# Designing a minibinder for a bacterial DUF6429 domain-containing protein

Target sequence: MDKTDAKIAMEELTMMLIYLSHFTEQDRFANKDDKYAWKGYNFDVLNKLDEKDYIRQGSHRAKSMYITKEGEVKAKELLEKYNIADW

Starting binder: EREEEEEEEKEEIDERLAQLLKVLFEQMEELEKEMKEGKDQEKFKKRFLKFYKLFAVLLPVVEEGGATSPDVRSLLRAMRGRAERLKRFFQ

Structure prediction before any mutation:
């Protein structure tokens, strides 16, 4: 992959890391399937993932983001692509 | 100018790398803490290997992306040392 592919690879790495570091809500009334992650990544990268509907950032004040079902599927595909799948 | 575009692109890549490395380092530290608390070692080993593999994918991206700042290079060196130590612990 070349330098243009390096930017794409970093976006893919970010999506995988978001998924691997996800957490769920501890409230007993919360949906246990809903996955969240802390913000702390480059805003331009997060905006691109949000545009693709892989995450939802919510307000600018929010410190966490929601991982969509599409984002979870994409992260698992990326983990397989990079040979990092569940073992 | 053309040179300024290349400089801005390098700074953008360095910023993204620094943020990724910071998060990755924090996750590896958290795994080390949980391991020392005597929790399920197989579960933590699998998680560590996933983060270690992510780090291994990141290295070629940095090398092919050209020169990086001294701060990013220093962080990479520290991360490599930590990752290698933890890898041996989990083997």
């Amino acid at each position: 992959m070349d330098k243009t592919d390096a930017k794409i690879a970093m976006e893919e790495l970010t999506m995988m890391l978001i998924y691997l570091s996800h957490f769920t809500e501890q409230d007993r009334f919360a949906n246990k399937d809903d996955k969240y992650a802390w913000k702390g990544y480059n805003f331009d990268v997060l905006n691109k993932l949000d545009e693709k509907d892989y995450i939802r950032q919510g307000s600018h004040r929010a410190k966490s983001m929601y991982i969509t079902k599409e984002g979870e599927v994409k992260a698992k595909e990326l983990l397989e692509k990079y040979n990092i799948a569940d073992w | 100018e053309r040179e300024e575009e290349e400089e801005e692109e390098k700074e953008e890549i360095d910023e993204r790398l620094a943020q990724l490395l910071k998060v990755l380092f924090e996750q590896m530290e958290e795994l080390e803490k949980e391991m020392k608390e005597g929790k399920d070692q197989e579960k933590f080993k699998k998680r560590f290997l996933k983060f270690y593999k992510l780090f291994a994918v990141l290295l070629p991206v940095v090398e092919e992306g050209g020169a990086t700042s001294p701060d990013v290079r220093s962080l990479l060196r520290a991360m490599r040392g930590r990752a290698e130590r933890l890898k041996r612990f989990f083997q």

Every structure and effect described here comes from computer prediction rather than measurement.

## 1. K46A and V61P

Would K46A with V61P help or hurt the predicted interaction? It hurts, so the starting design remains the template, our best binder so far.

In the binder's second helix, Lys46 lies against target Trp87 and Val61 against target Ala9. The mutant has no reliable docked structure. Alanine shortens the reach toward Trp87 and proline tends to disrupt helices, so either could be responsible.

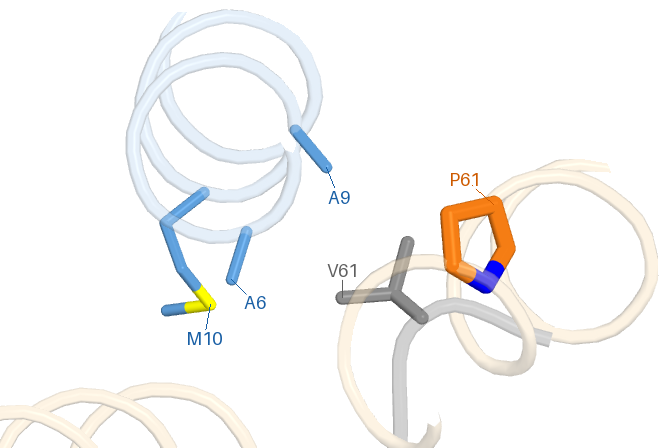
V61P near target Ala6, Ala9 and Met10, with the old side chain gray, the new one orange and target residues blue. Dashes in these pictures mark polar contacts in a single prediction; only those that persist from model to model count as bonds in the text.

## 2. L54H and V57F

With L54H and V57F, is the binder expected to hold on as well as before? No, far less well.

Also in the second helix, Leu54 meets target Met16, Leu17 and Ile84, while Val57 meets target Leu13 and Tyr82. The mutant cannot be placed with confidence. Histidine's polarity may suit this greasy patch poorly, or phenylalanine may crowd it.

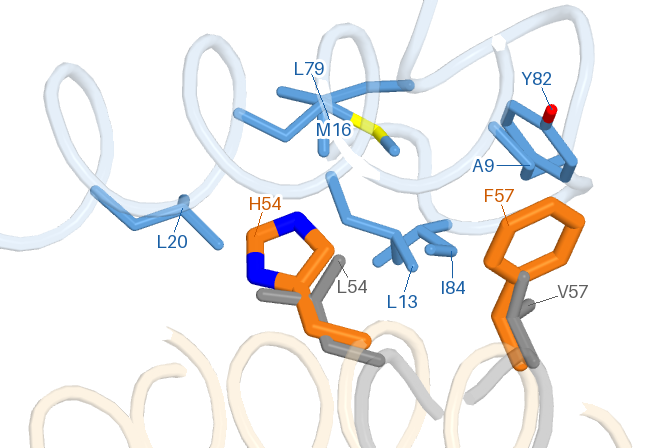
L54H and V57F laid onto the template's pose, near target Leu13, Met16, Tyr82 and Ile84.

## 3. L58E

Is L58E a predicted upgrade over the template? No, it is a large downgrade.

The binder's Leu58, in the second helix, rests on target Leu13. With glutamate, no dependable binding mode emerges. The likely problem is the cost of pulling a charge out of water and pressing it against hydrocarbon.

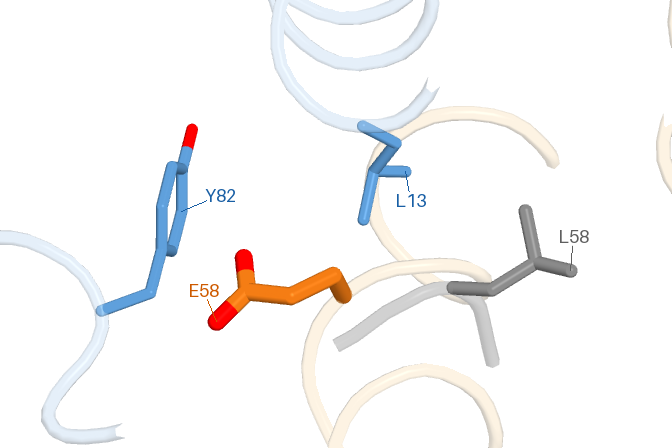
L58E laid onto the template's pose, beside target Leu13 and Tyr82.

## 4. R16F

Does R16F leave the target more firmly bound in the model? No, much less firmly.

Arg16, in the binder's first helix, touches target Asn42 and Val45. It also sits near the like charge of target Lys48, so removing it might seem attractive. Yet phenylalanine leaves the docking uncertain, perhaps because this partly polar surface suits a flexible, hydrogen-bonding side chain better than a rigid ring.

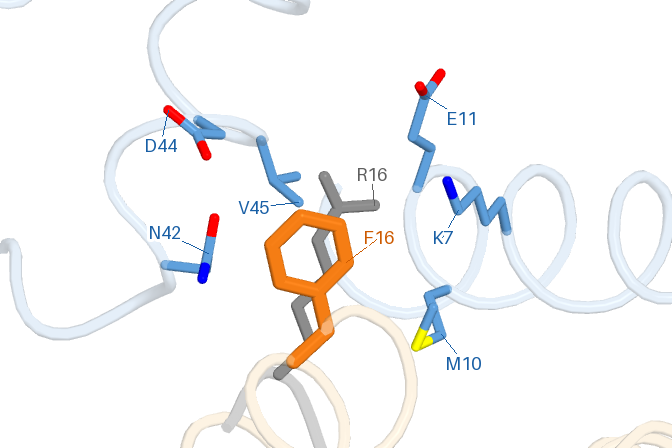
R16F among target Lys7, Met10, Glu11, Asn42, Asp44 and Val45.

## 5. Q19W

Should we expect Q19W to help or hurt binding? It hurts, and badly.

One turn along, the binder's Gln19 touches target Asn42 and hydrogen-bonds to its backbone. Tryptophan yields no trustworthy complex. A plausible reading is that its double ring is too bulky beside this target loop.

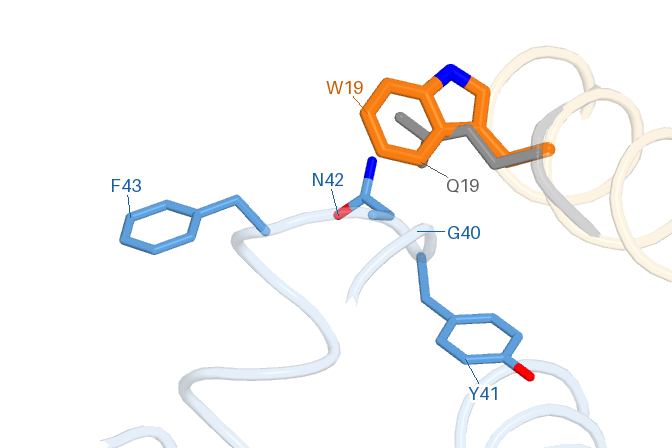
Q19W beside target Gly40, Tyr41, Asn42 and Phe43.

## 6. L17F

Does the L17F mutant keep its predicted grip? Yes, it holds about as well, and the template stays.

The binder's Leu17, in the first helix, lies against target Met10, and phenylalanine does the same. Elsewhere, binder Lys50 picks up target Trp87, with no evident benefit. Exchanging one hydrophobic group for another against the same partner seems to matter little.

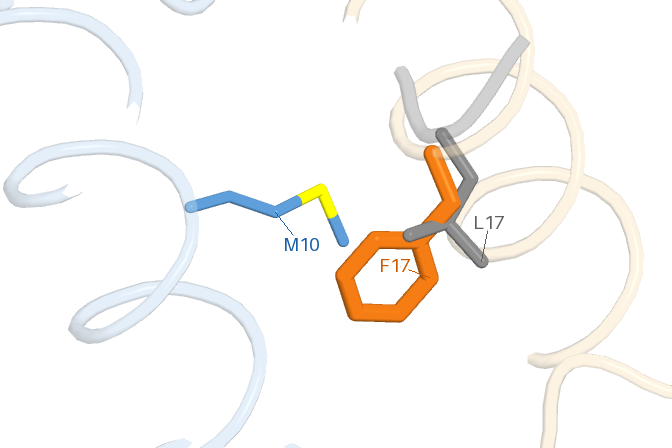
L17F next to target Met10.

## 7. L20N

Is L20N an upgrade in computed binding? No, it is a downgrade.

From the first helix, the binder's Leu20 contacts target Leu13 and Tyr41. With asparagine, the binder's placement becomes doubtful. A polar amide is probably a poor cover for these largely nonpolar side chains, and asparagine is also less comfortable in a helix.

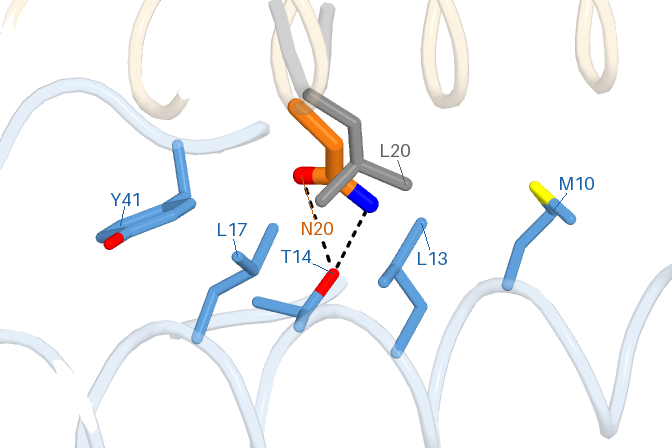
L20N among target Met10, Leu13, Thr14, Leu17 and Tyr41.

## 8. L17W

What about L17W: is the target predicted to be held more firmly? Yes, more firmly, and this mutant becomes the template.

The binder's new Trp17 keeps the contact with target Met10 and extends to target Leu13, which may explain the gain. Its neighbors adjust too. Binder Arg16 trades target Val45 for Met10, and binder Glu12 loses its salt bridge to target Lys7.

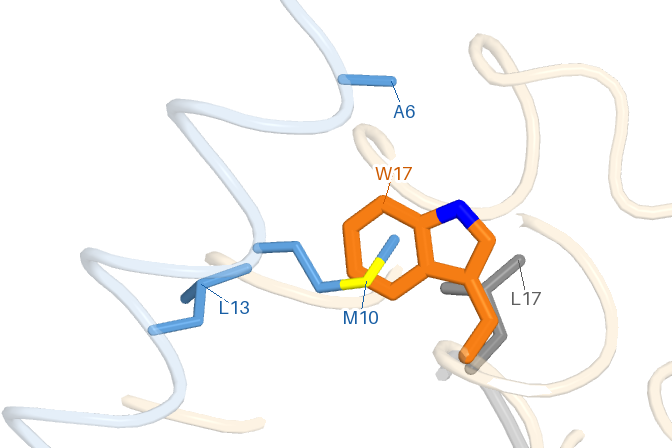
L17W near target Ala6, Met10 and Leu13.

## 9. E9L and V57I

Would adding E9L and V57I help or hurt in the prediction? They hurt severely.

Glu9, early in the binder's first helix, forms a salt bridge with target Lys3, while binder Val57 touches target Tyr82. The mutant finds no convincing pose. Leucine cannot pair with a charge, and isoleucine adds bulk, but their effects cannot be separated here.

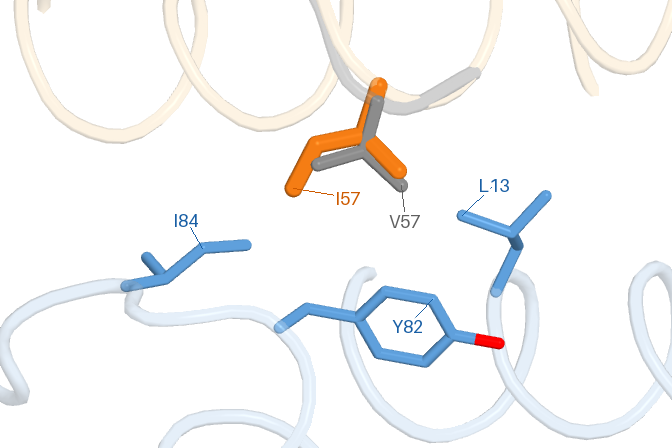
V57I near target Leu13, Tyr82 and Ile84.

## 10. K50L and L58E

Does a binder carrying K50L and L58E still hold on as well in the model? No, its hold is far weaker.

Lys50, in the binder's second helix, lies along target Leu20, Ile84 and Asp86, and binder Leu58 still covers target Leu13. The resulting docking is unreliable. Since L58E alone was very damaging, we learn little about leucine at position 50.

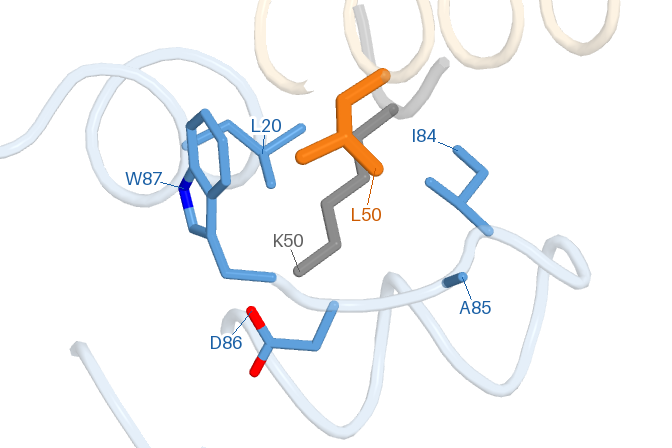
K50L near target Leu20, Ile84, Ala85, Asp86 and Trp87.

## 11. L20F

Does the prediction make L20F an upgrade? No, it is a sideways move, and we keep leucine.

In this template, binder Leu20 touches target Thr14, Leu17 and Tyr41. Phenylalanine retains these and adds target Leu13. Set beside the asparagine result, this suggests that the site cares more about hydrophobic character than extra size.

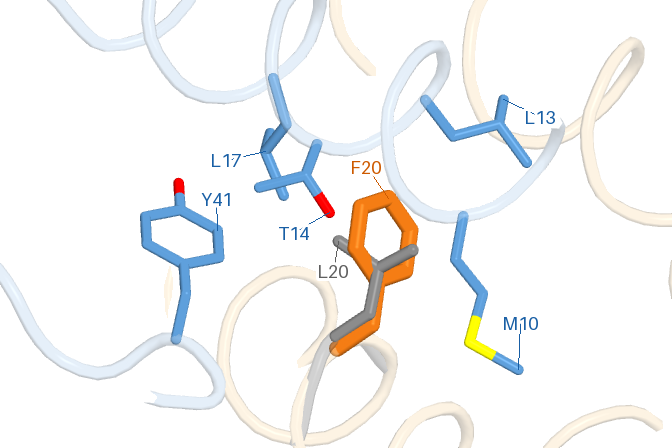
L20F among target Met10, Leu13, Thr14, Leu17 and Tyr41.

## 12. R16Y

Might R16Y give a firmer predicted hold than the template? No, the hold is less firm.

Binder Arg16 now touches target Met10 and Asn42, hydrogen-bonds to Asn42 and forms a salt bridge with target Asp44. Tyrosine keeps the packing but loses both polar links. Binder Leu20, Gln27 and Lys50 also shed contacts, although Glu9 settles against target Lys3. As with phenylalanine, a ring seems unable to replace arginine's charge and reach.

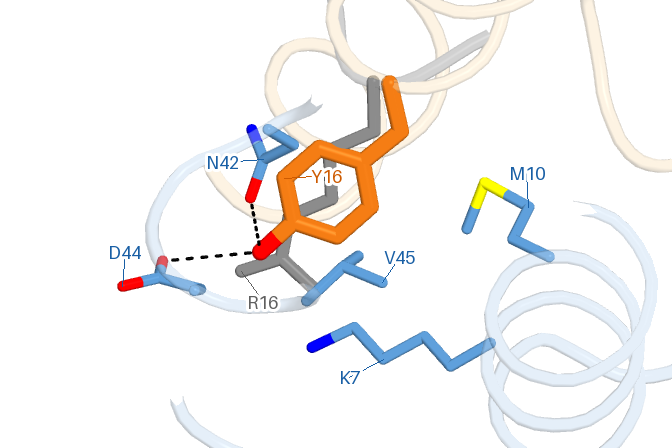
R16Y near target Lys7, Met10, Asn42, Asp44 and Val45.

## 13. F51Y

Is F51Y expected to help or hurt? It helps, and joins Trp17 in the template.

Phe51, in the binder's second helix, contacts target Leu17, Leu20 and Ser21. Tyrosine gives up Ser21, stays on the leucines and hydrogen-bonds to the backbone of target Leu20. The gain may come from adding a polar group while preserving the ring's packing.

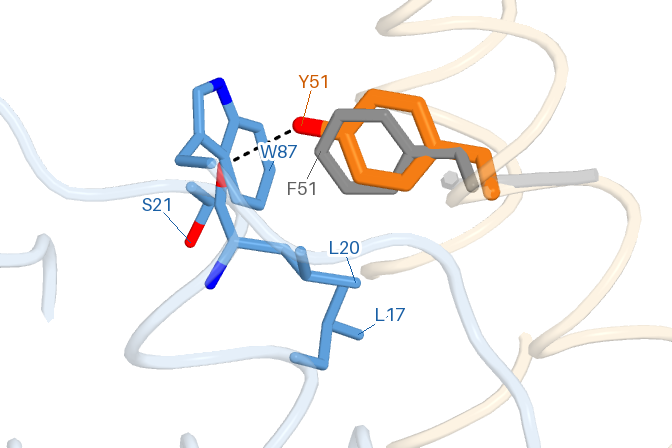
F51Y beside target Leu17, Leu20, Ser21 and Trp87.

## 14. E9T and L20E

With E9T and L20E, is the computed hold as good as before? No, it is far poorer.

Binder Glu9 forms salt bridges with target Lys3 and Lys7, and binder Leu20 touches target Thr14 and Tyr41. No credible arrangement is found for the mutant. Threonine removes a paired charge, while glutamate puts a charge where hydrophobic residues have fared better. Either or both could matter.

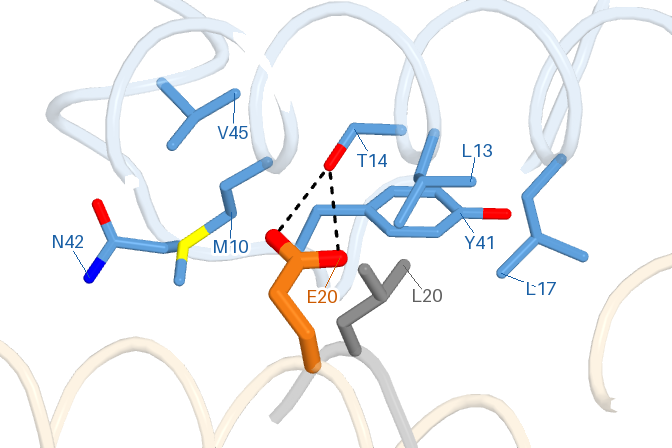
L20E near target Leu13, Thr14, Leu17 and Tyr41.

## 15. L54F

Is L54F an upgrade for modelled binding? No, it comes out about level, so the template stands.

Phenylalanine keeps binder Leu54's contacts with target Met16, Leu17 and Ile84, and adds target Leu13 and Leu20. Binder Leu20 and Val61 gain contacts too. However, binder Tyr51 loses its hydrogen bond and Val57 leaves target Leu13, so gains and losses may cancel.

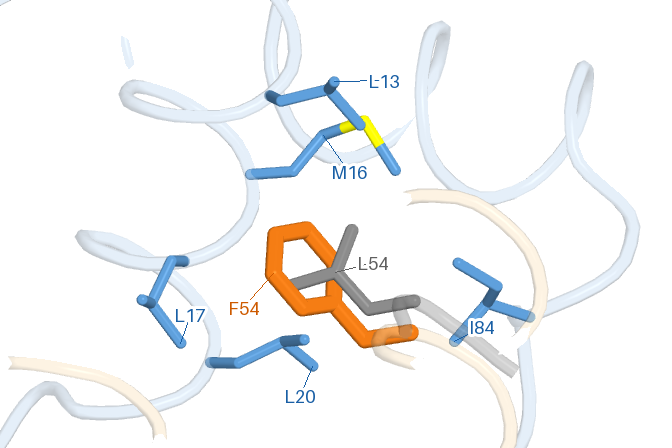
L54F among target Leu13, Met16, Leu17, Leu20 and Ile84.

## 16. W17A and Q19G

Do W17A and Q19G leave the target more firmly bound in the prediction? Yes, more firmly, and both enter the template.

Binder Ala17 keeps target Met10 but loses Leu13. Binder Gly19 gives up glutamine's hydrogen bond to target Asn42 and only grazes the loop from Gly40 to Asn42. Meanwhile, binder Glu12 regains its salt bridge to target Lys7, and binder Arg16 bonds to that lysine's backbone, letting go of target Asp44 and its hydrogen bond to Asn42. Binder Glu9 loses its salt bridge to target Lys3.

Smaller side chains may let the first helix settle differently, but the contacts do not clearly explain the gain, and neither change can be credited alone.

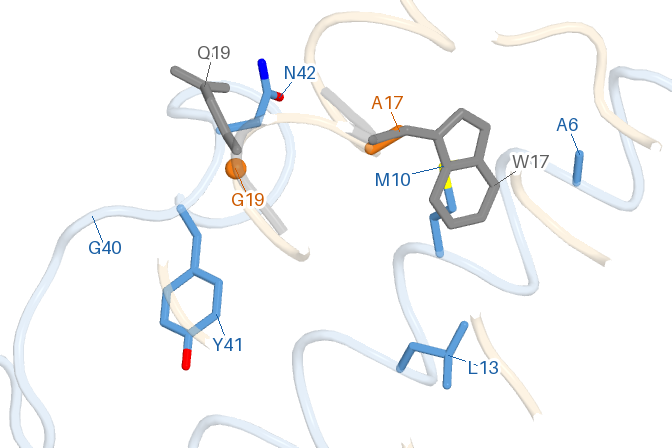
W17A and Q19G near target Met10, Leu13, Gly40, Tyr41 and Asn42.

## What this target wants

The best design differs from the start by L17A, Q19G and F51Y. It has a confidently modelled interface and is predicted to bind far better.

Final binder: EREEEEEEEKEEIDERAAGLLKVLFEQMEELEKEMKEGKDQEKFKKRFLKYYKLFAVLLPVVEEGGATSPDVRSLLRAMRGRAERLKRFFQ

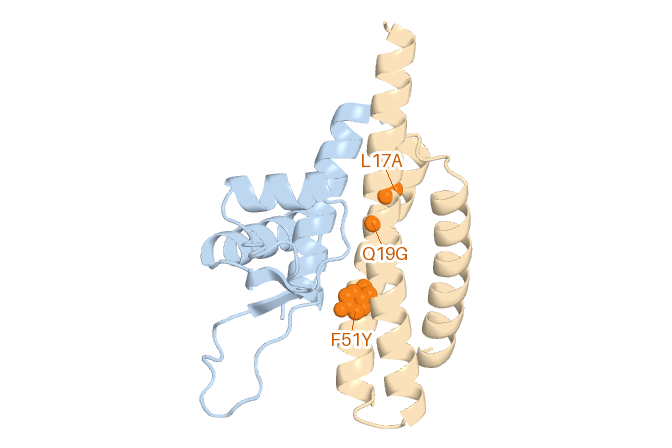
The whole final complex, with the target pale blue, the binder pale orange and side chains that differ from the start as orange spheres.

The predictions favor a hydrophobic face formed by two helices. Binder positions 20, 23, 24, 51, 54, 57, 58 and 61 cover a patch centered on target Met10, Leu13, Met16 and Leu17. Leucine suffices at 20 and 54, where phenylalanine adds contacts without benefit. Tyrosine is preferred to phenylalanine at 51, although its hydrogen bond is not seen in the final model.

Around that face, they favor keeping Arg16, which ends up paired with target Glu11. The final design also sets Glu9 and Glu12 against target Lys7 and lays Lys50 along the target's tail, though none of these was changed alone. Position 17 accepts very different sizes: tryptophan improves on leucine, yet alanine does better still when accompanied by glycine at 19.

The predictions argue against a polar side chain at 20, a negative charge at 58, aromatic rings at 16 and tryptophan at 19.